The target is an Alba-like domain-containing DNA/RNA-binding protein from Methanobacterium.

Target sequence: MIVKIGTKKAGSYIDFIKHNPCEILEILSKGFNNSKAVYVAAVMGEQGYNITDFNICTENIGKREPLAVLKIEMRANNGSKVKFG

Starting antibody Fv, numbered sequentially along each chain: VH: DVQLQESGPSLVKPSQTLSLTCSVTGDSISSDFWSWIRKFPGNRLEYMGYVFSSEIIYYNPSLKSRISITRDTSKNQYYLDLNSVTTEDTATYYCANDELDYWGQGTLVTVSA VL: DIVLTQSPATLSVTPGNSVSLSCRASQSSMGEYHWYQQKSHESPRLLIKATSERMSGIPSRFSGSGSGTDFTLSINSVETEDFGMYFCQQEFVSLVTFGGGTKLEIK

The predicted pose of the binder on its target:
Amino acid sequence: MIVKIGTKKAGSYIDFIKHNPCEILEILSKGFNNSKAVYVAAVMGEQGYNITDFNICTENIGKREPLAVLKIEMRANNGSKVKFG
Amino acid sequence: DVQLQESGPSLVKPSQTLSLTCSVTGDSISSDFWSWIRKFPGNRLEYMGYVFSSEIIYYNPSLKSRISITRDTSKNQYYLDLNSVTTEDTATYYCANDELDYWGQGTLVTVSA
Amino acid sequence: DIVLTQSPATLSVTPGNSVSLSCRASQSSMGEYHWYQQKSHESPRLLIKATSERMSGIPSRFSGSGSGTDFTLSINSVETEDFGMYFCQQEFVSLVTFGGGTKLEIK
């Protein structure tokens, strides 16, 4: 499941993921939303997902400041409990 | 200032692959996500998907088995391939940026025998 | 899946009058709502982002409002250049949905 982080509060994305449990979670973000993506990933790490890949892509071509794009891949634990602690 | 321009054939036969190119100027395609949208006769808009890289791609589930979105950073272009088209794929196809605030002119593709 | 229902489908108005265009979501969602204008032979133009944020260069006669499942685009004192199609759009995560559109035409 792909969750592209936008302008909503982090809790909105967390609630969406909790109501739509999946085996493979991909969290995508760009620019100012990257810190929110990291926070969402950290919370989902407490919810039975493990980070399996963490990619930062920085493209600085031409006239604009660099835009960092973040892809955090997470996998639910085998026998994962999408549960609250 | 970002500008987008679609190009490709205006007529495609049923069962063939619809292939379109979006040429981007004023920004690098490697610095953002880039989208395809289509508008059917009767003014219905459908979001088709986006590409950032070969590994970061989204396809609308309704199209997932037929759609491919790719890019070529050296040409500053990205592409739409839609396989096994039918007359129901007749639409105006638009390329756009991630925020959907910059759009190409649109290109009408007719699927007809 | 979320469905966006726009009403009316067609709105006839004399220039100078004010109008409101409705967009209703089939269920409450955590998504953001946006409004587009599309004139004949043109591409869509983003007017309003995030319910009420007017884009740069958009005249102040355009405004957006709404919450929950009900969203409205208001045009005060419609001008002849405003005739065309208007679309609402909802986005959340990678899900993007457009409404069916409202045609604004001269009475």
């Amino acid at each position: 499941m792909i969750v592209k982080i936008g302008t909503k509060k982090a809790g909105s994305y967390i609630d969406f993921i909790k109501h739509n449990p999946c085996e493979i979670l991909e969290i995508l973000s760009k620019g100012f939303n990257n810190s929110k993506a990291v926070y969402v990933a950290a919370v989902m790490g407490e919810q039975g997902y493990n980070i399996t890949d963490f990619n930062i892509c920085t493209e600085n071509i031409g006239k604009r400041e660099p835009l960092a794009v973040l892809k955090i891949e997470m996998r639910a634990n085998n026998g994962s409990k999408v549960k609250f602690g | 200032d970002v500008q987008l321009q679609e190009s490709g054939p205006s007529l495609v036969k049923p069962s063939q692959t619809l292939s379109l190119t979006c040429s981007v100027t004023g920004d690098s395609i490697s610095s953002d996500f880039w989208s395809w949208i289509r508008k059917f006769p009767g003014n219905r808009l459908e979001y088709m998907g986006y590409v950032f890289s070969s590994e970061i791609i989204y396809y609308n589930p309704s199209l997932k088995s037929r759609i491919s979105i790719t890019r070529d950073t050296s040409k500053n272009q990205y592409y739409l391939d839609l396989n096994s088209v039918t007359t129901e794929d007749t639409a105006t196809y638009y390329c756009a940026n991630d925020e959907l605030d910059y759009w190409g002119q649109g290109t009408l593709v007719t699927v007809s025998a | 899946d979320i469905v966006l229902t726009q009403s009316p489908a067609t709105l006839s108005v004399t220039p100078g009058n004010s109008v409101s265009l409705s967009c209703r979501a089939s269920q409450s969602s955590m998504g953001e709502y946006h409004w587009y204008q599309q004139k004949s032979h043109e591409s869509p133009r983003l007017l309003i982002k995030a319910t009420s944020e007017r884009m740069s260069g958009i005249p102040s006669r355009f405004s957006g409002s709404g919450s929950g499942t009900d969203f409205t685009l208001s045009i005060n004192s419609v001008e002849t250049e405003d005739f065309g199609m208007y679309f609402c759009q909802q986005e959340f995560v990678s899900l993007v949905t457009f409404g069916g559109g409202t045609k604004l035409e001269i009475k």

All structures here are computed, and each effect on binding is a judgement from the predicted interface rather than a measurement.

Trial 1 makes H:S30T in CDR-H1 and scores level with the starting design (H: and L: mark the binder's heavy and light chains; target residues have no prefix). Threonine still rests against E59 but loses serine's hydrogen bond to it. A new salt bridge from H:R71 to E59 may compensate. The mutation is not kept.

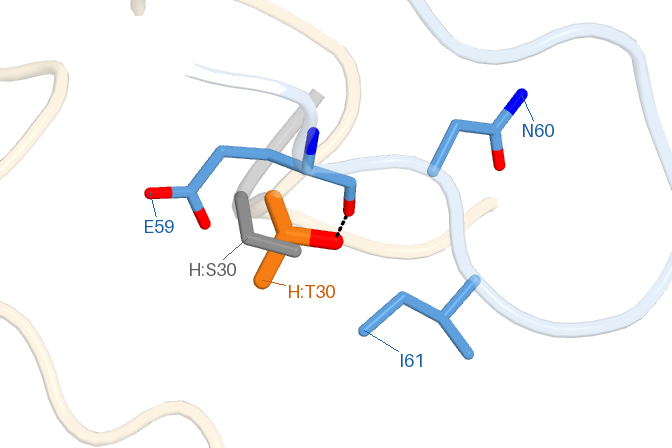
H:S30T near E59, N60 and I61, with the old side chain gray, the new one orange and target residues blue. Throughout, dashed lines are the polar contacts of just the one model drawn; the discussion ignores those that don't recur across predictions.

Trial 2 combines H:D32E in CDR-H1 with L:V93Y in CDR-L3 and scores far below the start. H:D32 formed a salt bridge with K30, and L:V93 nestled against V3, Y13 and F16. The variant has no reliable placement on the target. Either larger side chain could disturb the fit, and the trial cannot separate them.

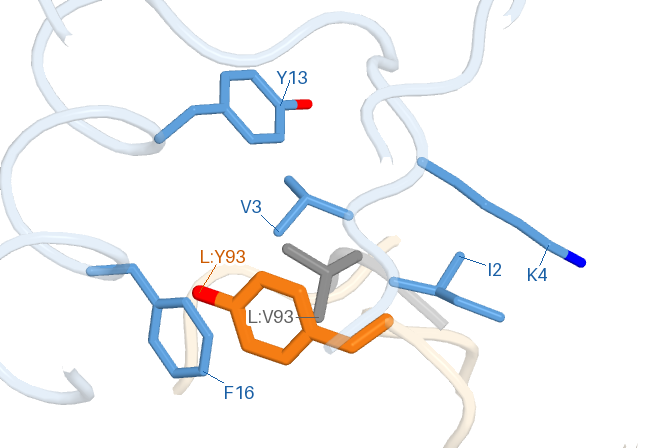
L:V93Y with I2, V3, K4, Y13 and F16.

In trial 3, H:I57G in CDR-H2 makes the modelled interaction much weaker. The isoleucine only grazed I2, yet with glycine the binding mode becomes uncertain. So slight a contact does not explain the loss; glycine may loosen the loop that carries H:F52 and H:I56.

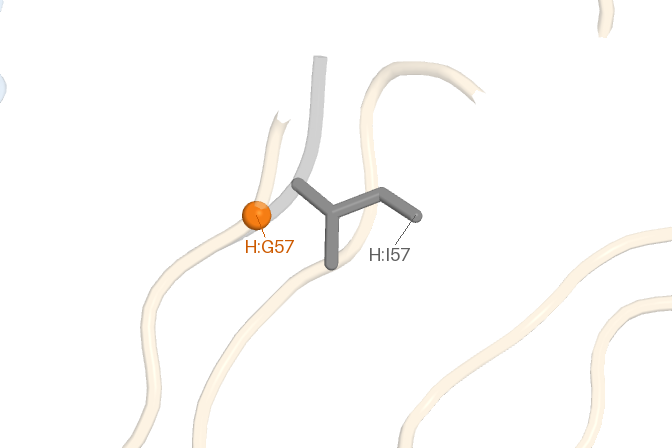
H:I57G, with no target residue close enough to draw.

Trial 4, L:F92Y in CDR-L3, scores below the start. Phenylalanine lies against K8 and the helix residues S12, Y13 and F16, whereas tyrosine keeps only F16. The salt bridge from L:E32 to K8 also disappears. The added hydroxyl probably keeps the ring from settling against the helix.

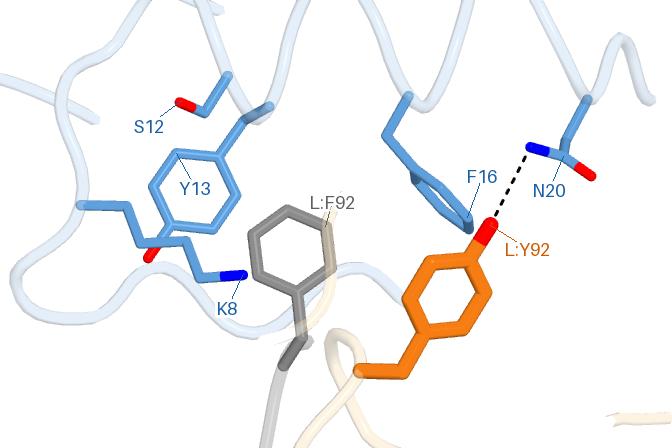
L:F92Y with K8, S12, Y13 and F16.

With L:S94G in trial 5, the modelled interaction gets stronger. Serine only brushed I2 and K4, and glycine merely brushes K4, but neighbouring L:V93 gains a backbone-to-backbone hydrogen bond with K4. Glycine's small size and flexibility plausibly let CDR-L3 meet the target strand. This becomes the best design so far.

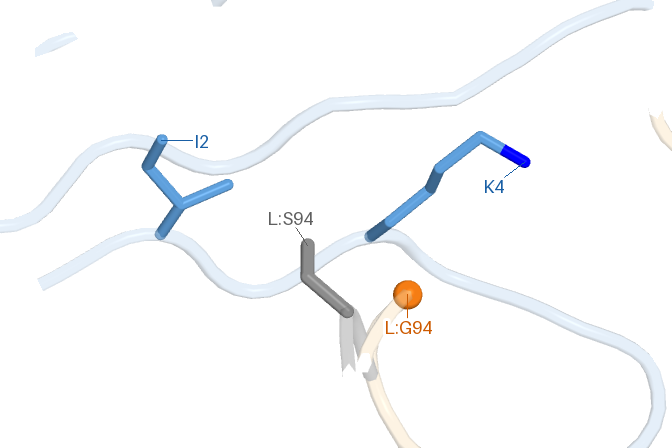
L:S94G beside I2 and K4.

Trial 6 pairs L:S29D with L:M30V in CDR-L1, and the score is about that of the best design so far. Position 29 makes no lasting contact as either residue, while valine gives up methionine's packing against S12 and F16. The binder shifts, bringing H:D27 to N60 and I61 but placing H:D32 near the similarly charged E59. The pair is set aside.

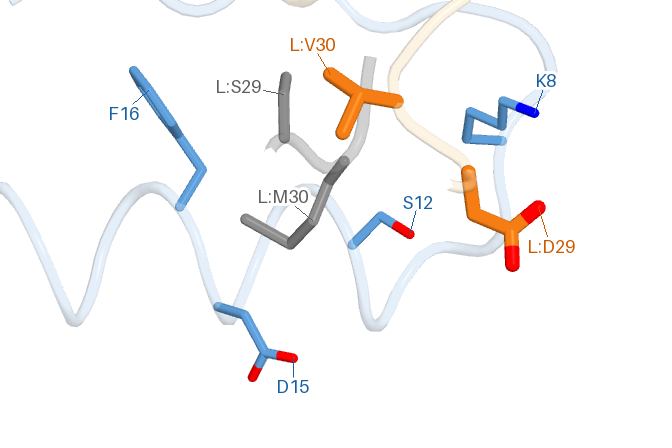
L:S29D and L:M30V near K8, S12 and F16.

L:Y33V, in trial 7, weakens the modelled interaction. Neither residue holds a contact with the target, but L:M30 loses S12, L:G31 loses its backbone hydrogen bond to K8, and L:E32 no longer lies against K8. The tyrosine seems to support CDR-L1 from behind, so it stays.

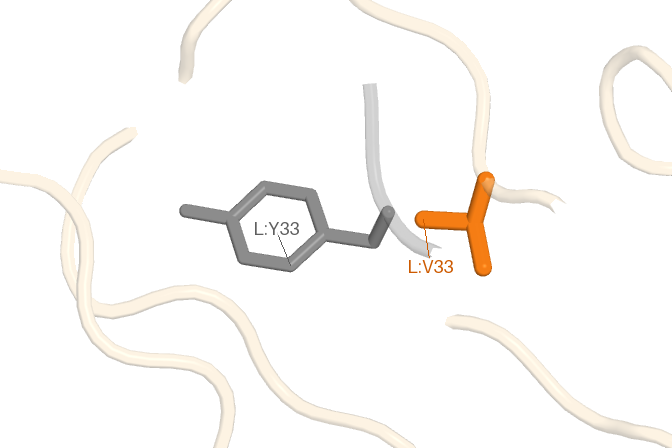
L:Y33V, with no target residue within drawing range.

Trial 8 makes L:M30V alone and leaves the score essentially unchanged. The shorter valine again gives up close contact with S12 and F16, while the heavy chain gains contacts, including a salt bridge from H:D27 to R64. Methionine's packing appears dispensable, but the mutation is not adopted here.

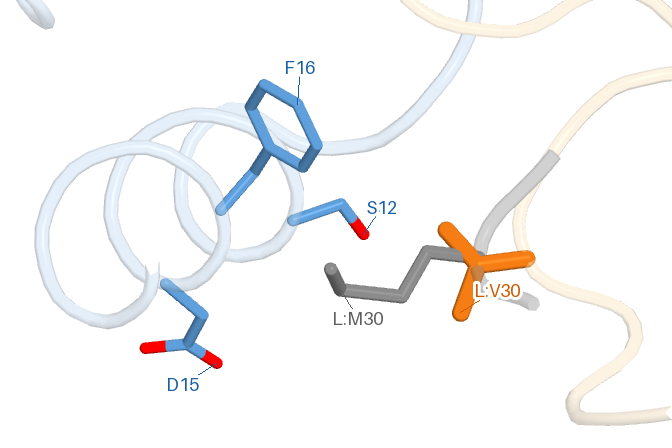
L:M30V near S12, D15 and F16.

Trial 9 joins H:Y50V in CDR-H2 to L:V93L and falls far below the best design so far. The tyrosine covered K4 and L28, and L:V93 supplied both hydrophobic packing and the backbone bond to K4. No dependable pose remains. Removing the ring, lengthening the valine, or both could be responsible.

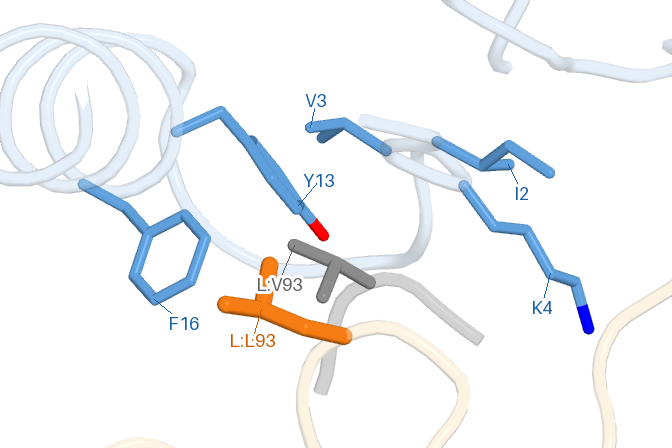
L:V93L with V3, K4, Y13 and F16.

The modelled interaction gets much weaker in trial 10, with H:F33L in CDR-H1. Phenylalanine spanned K4, K30 and V69 on the target's strands; leucine touches I2 instead. The binder slides, and H:Y50 and H:F52 also move onto I2. A broad, flat ring, well suited to lying against lysine's hydrocarbon chain, probably holds the heavy chain in register.

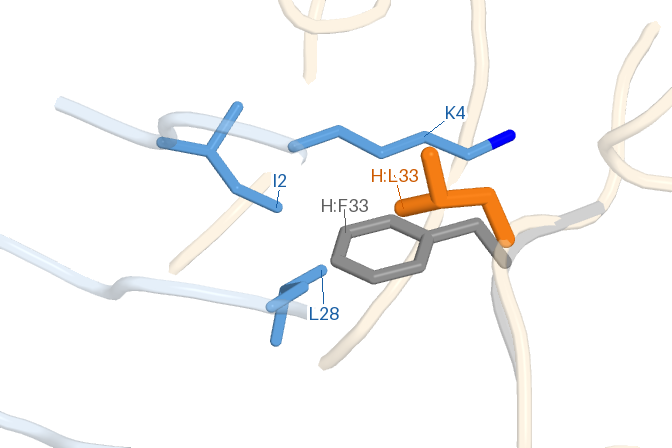
H:F33L near I2, K4 and L28, with the old binder laid onto the new pose.

Trial 11 introduces H:D32S, which scores above the best design so far. Aspartate formed a salt bridge with K30; in a shifted pose, serine hydrogen-bonds to E59 and sits against E59 and I61. H:D27 also reaches I61 and the G62 backbone, although some packing on C57 and V69 is lost. A neutral hydroxyl likely suits a position beside E59 better than another negative charge. H:D32S is carried forward with L:S94G.

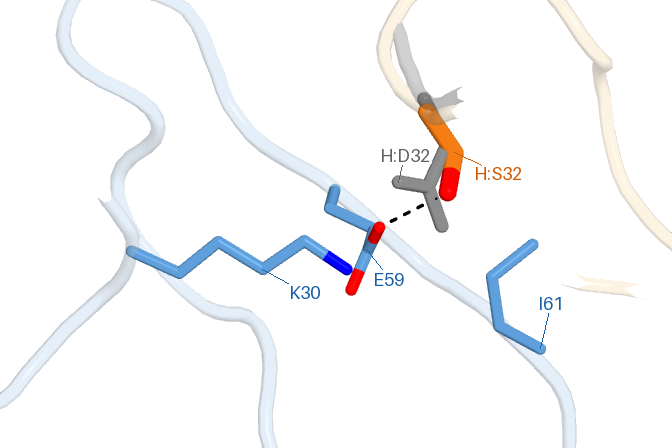
H:D32S with K30, E59 and I61, the old binder laid onto the new pose.

In trial 12, L:V93W scores far below this new best. Valine fitted against V3, Y13 and F16 while its backbone bonded to K4, but the tryptophan variant cannot be placed with confidence. The indole is probably too bulky for this spot between strand and helix.

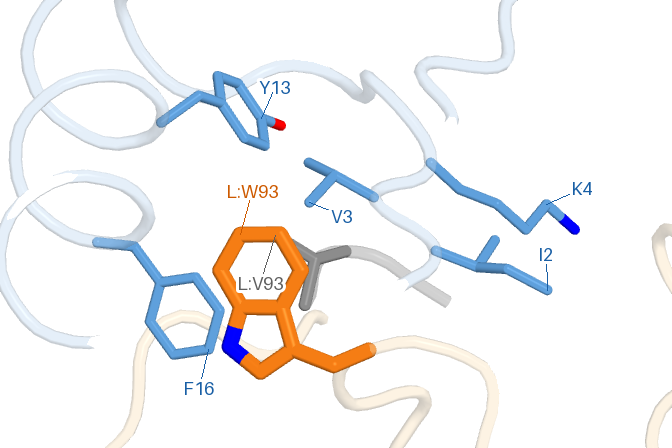
L:V93W with V3, K4, Y13 and F16.

H:F52V in CDR-H2, trial 13, greatly weakens the modelled interaction. Phenylalanine covered the hydrophobic strand residues L28 and V69, whereas valine only skims I2. Hydrogen bonds from CDR-H1 to the T58 and G62 backbones are lost too. Valine is hydrophobic but apparently lacks the reach this patch requires.

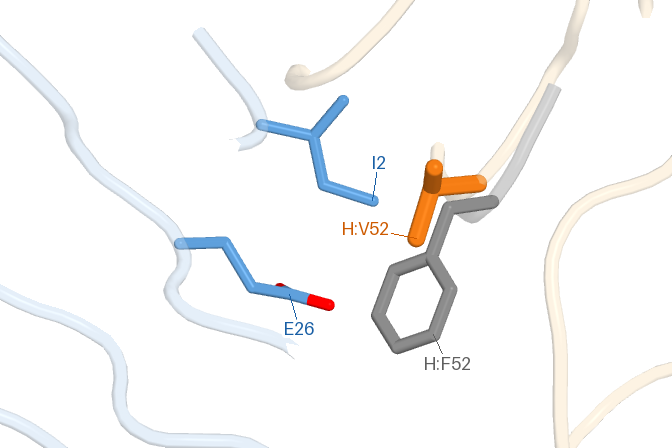
H:F52V near I2 and E26, with the old binder laid onto the new pose.

Trial 14 makes L:V93E, and the score drops far below the best design so far. Valine's contacts with V3, Y13 and F16 give way to an uncertain pose. A carboxylate would be costly to bury among these largely nonpolar side chains, and glutamate is also longer than valine.

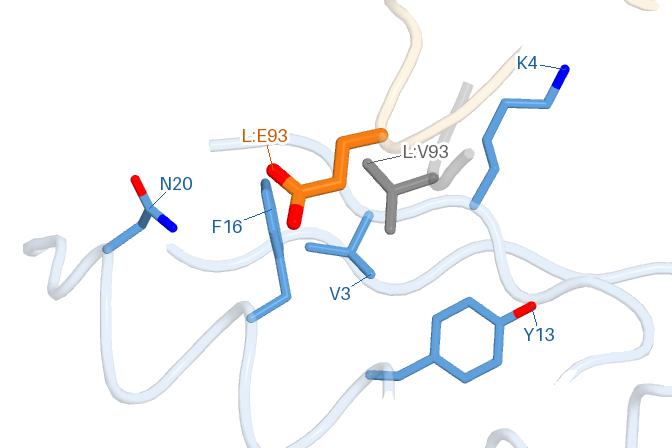
L:V93E near V3, K4, Y13 and F16, with the variant laid onto the earlier design's pose.

For trial 15, L:G31V and L:G94K together make the modelled interaction much weaker. L:G31 made a backbone hydrogen bond with K8, and L:G94 lay just beside K4; without them no convincing complex emerges. Valine could distort CDR-L1, and lysine could crowd or repel K4, but neither effect is isolated.

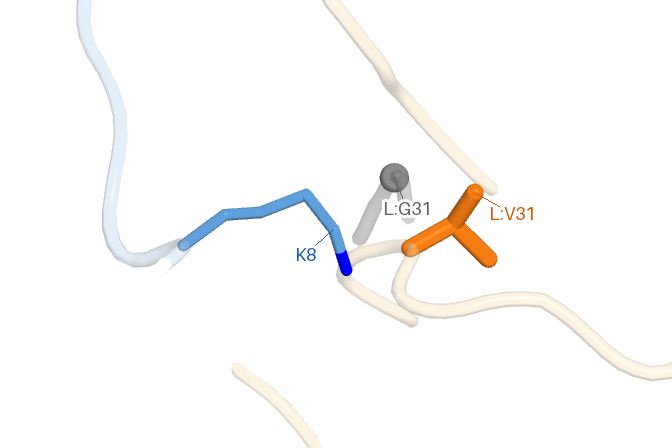
L:G31V beside K8.

Trial 16 returns to L:S29D with L:M30V, now alongside H:D32S, and scores above the best design so far. Aspartate comes lightly against K8, valine gives up methionine's contact with S12, and L:F92 gains packing against K8. A negative charge near that lysine may help, though no salt bridge forms and neither mutation can be credited alone. The same pair made no difference in trial 6, so its value appears to depend on the rest of the interface. Both are kept.

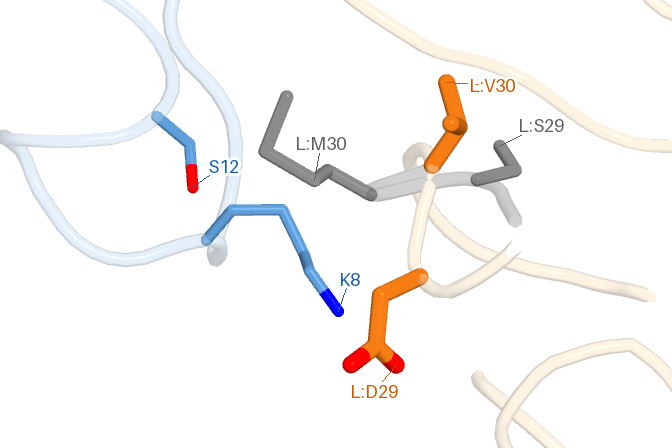
L:S29D and L:M30V near K8 and S12.

Trial 17 combines the reversion H:S32D with L:T51I in CDR-L2, and the modelled interaction gets much weaker. Aspartate regains the K30 salt bridge but replaces serine's hydrogen bond to E59 with a close approach of like charges. Position 51 has no stable target contact before or after. Repulsion from E59 would agree with trial 11, although an indirect effect of L:T51I cannot be excluded.

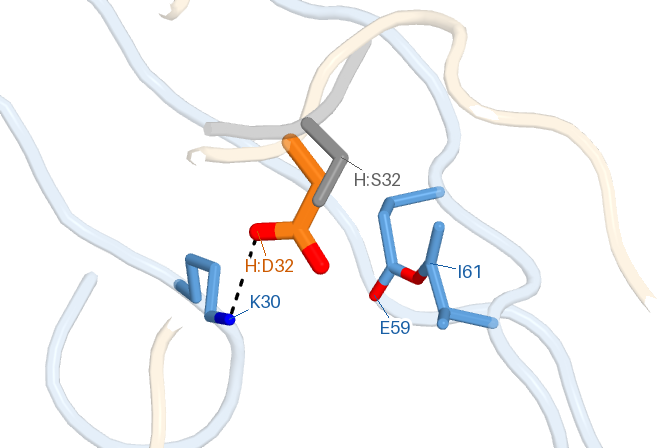
H:S32D with K30, E59 and I61.

The best design overall is that of trial 16, carrying H:D32S, L:S29D, L:M30V and L:S94G. It scores far above the start, and its interface is predicted with confidence.

Final sequence: VH: DVQLQESGPSLVKPSQTLSLTCSVTGDSISSSFWSWIRKFPGNRLEYMGYVFSSEIIYYNPSLKSRISITRDTSKNQYYLDLNSVTTEDTATYYCANDELDYWGQGTLVTVSA VL: DIVLTQSPATLSVTPGNSVSLSCRASQSDVGEYHWYQQKSHESPRLLIKATSERMSGIPSRFSGSGSGTDFTLSINSVETEDFGMYFCQQEFVGLVTFGGGTKLEIK

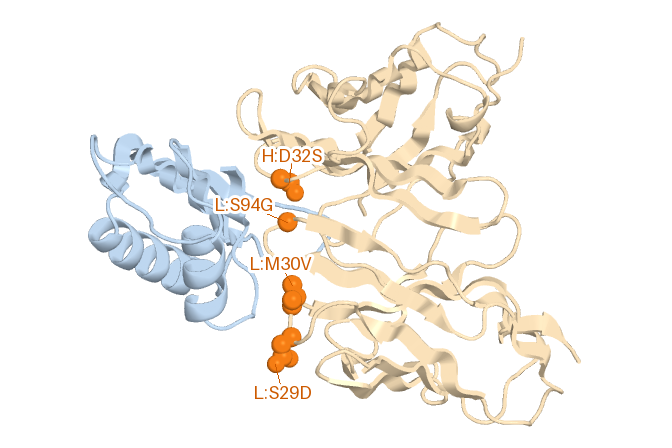
The final complex, with the target pale blue, the binder pale orange and side chains that differ from the start as orange spheres.

The predictions favor a binder that covers the target's strands with large rings: H:F33 on K4, L28 and K30, H:F52 on V69, and H:Y50 on K4, though the last is never changed alone. At the helix they favor phenylalanine at L:92 and a compact valine at L:93, with glycine at L:94 apparently allowing the backbone bond to K4. Acidic CDR-H3 residues pair with the basic side chains in the final model, H:D98 with K4 and K30, H:E99 with K30 and R64, and H:D101 with R64. Beside E59, however, H:32 does better as a small, neutral hydrogen-bond donor. L:D29 with L:V30 helps in that setting.

The changes to avoid, on these predictions, are shrinking H:F33 or H:F52, adding a hydroxyl to L:F92, and putting bulk or charge at L:93. H:I57 and L:Y33 are also best left in place, since both matter despite having little or no contact with the target.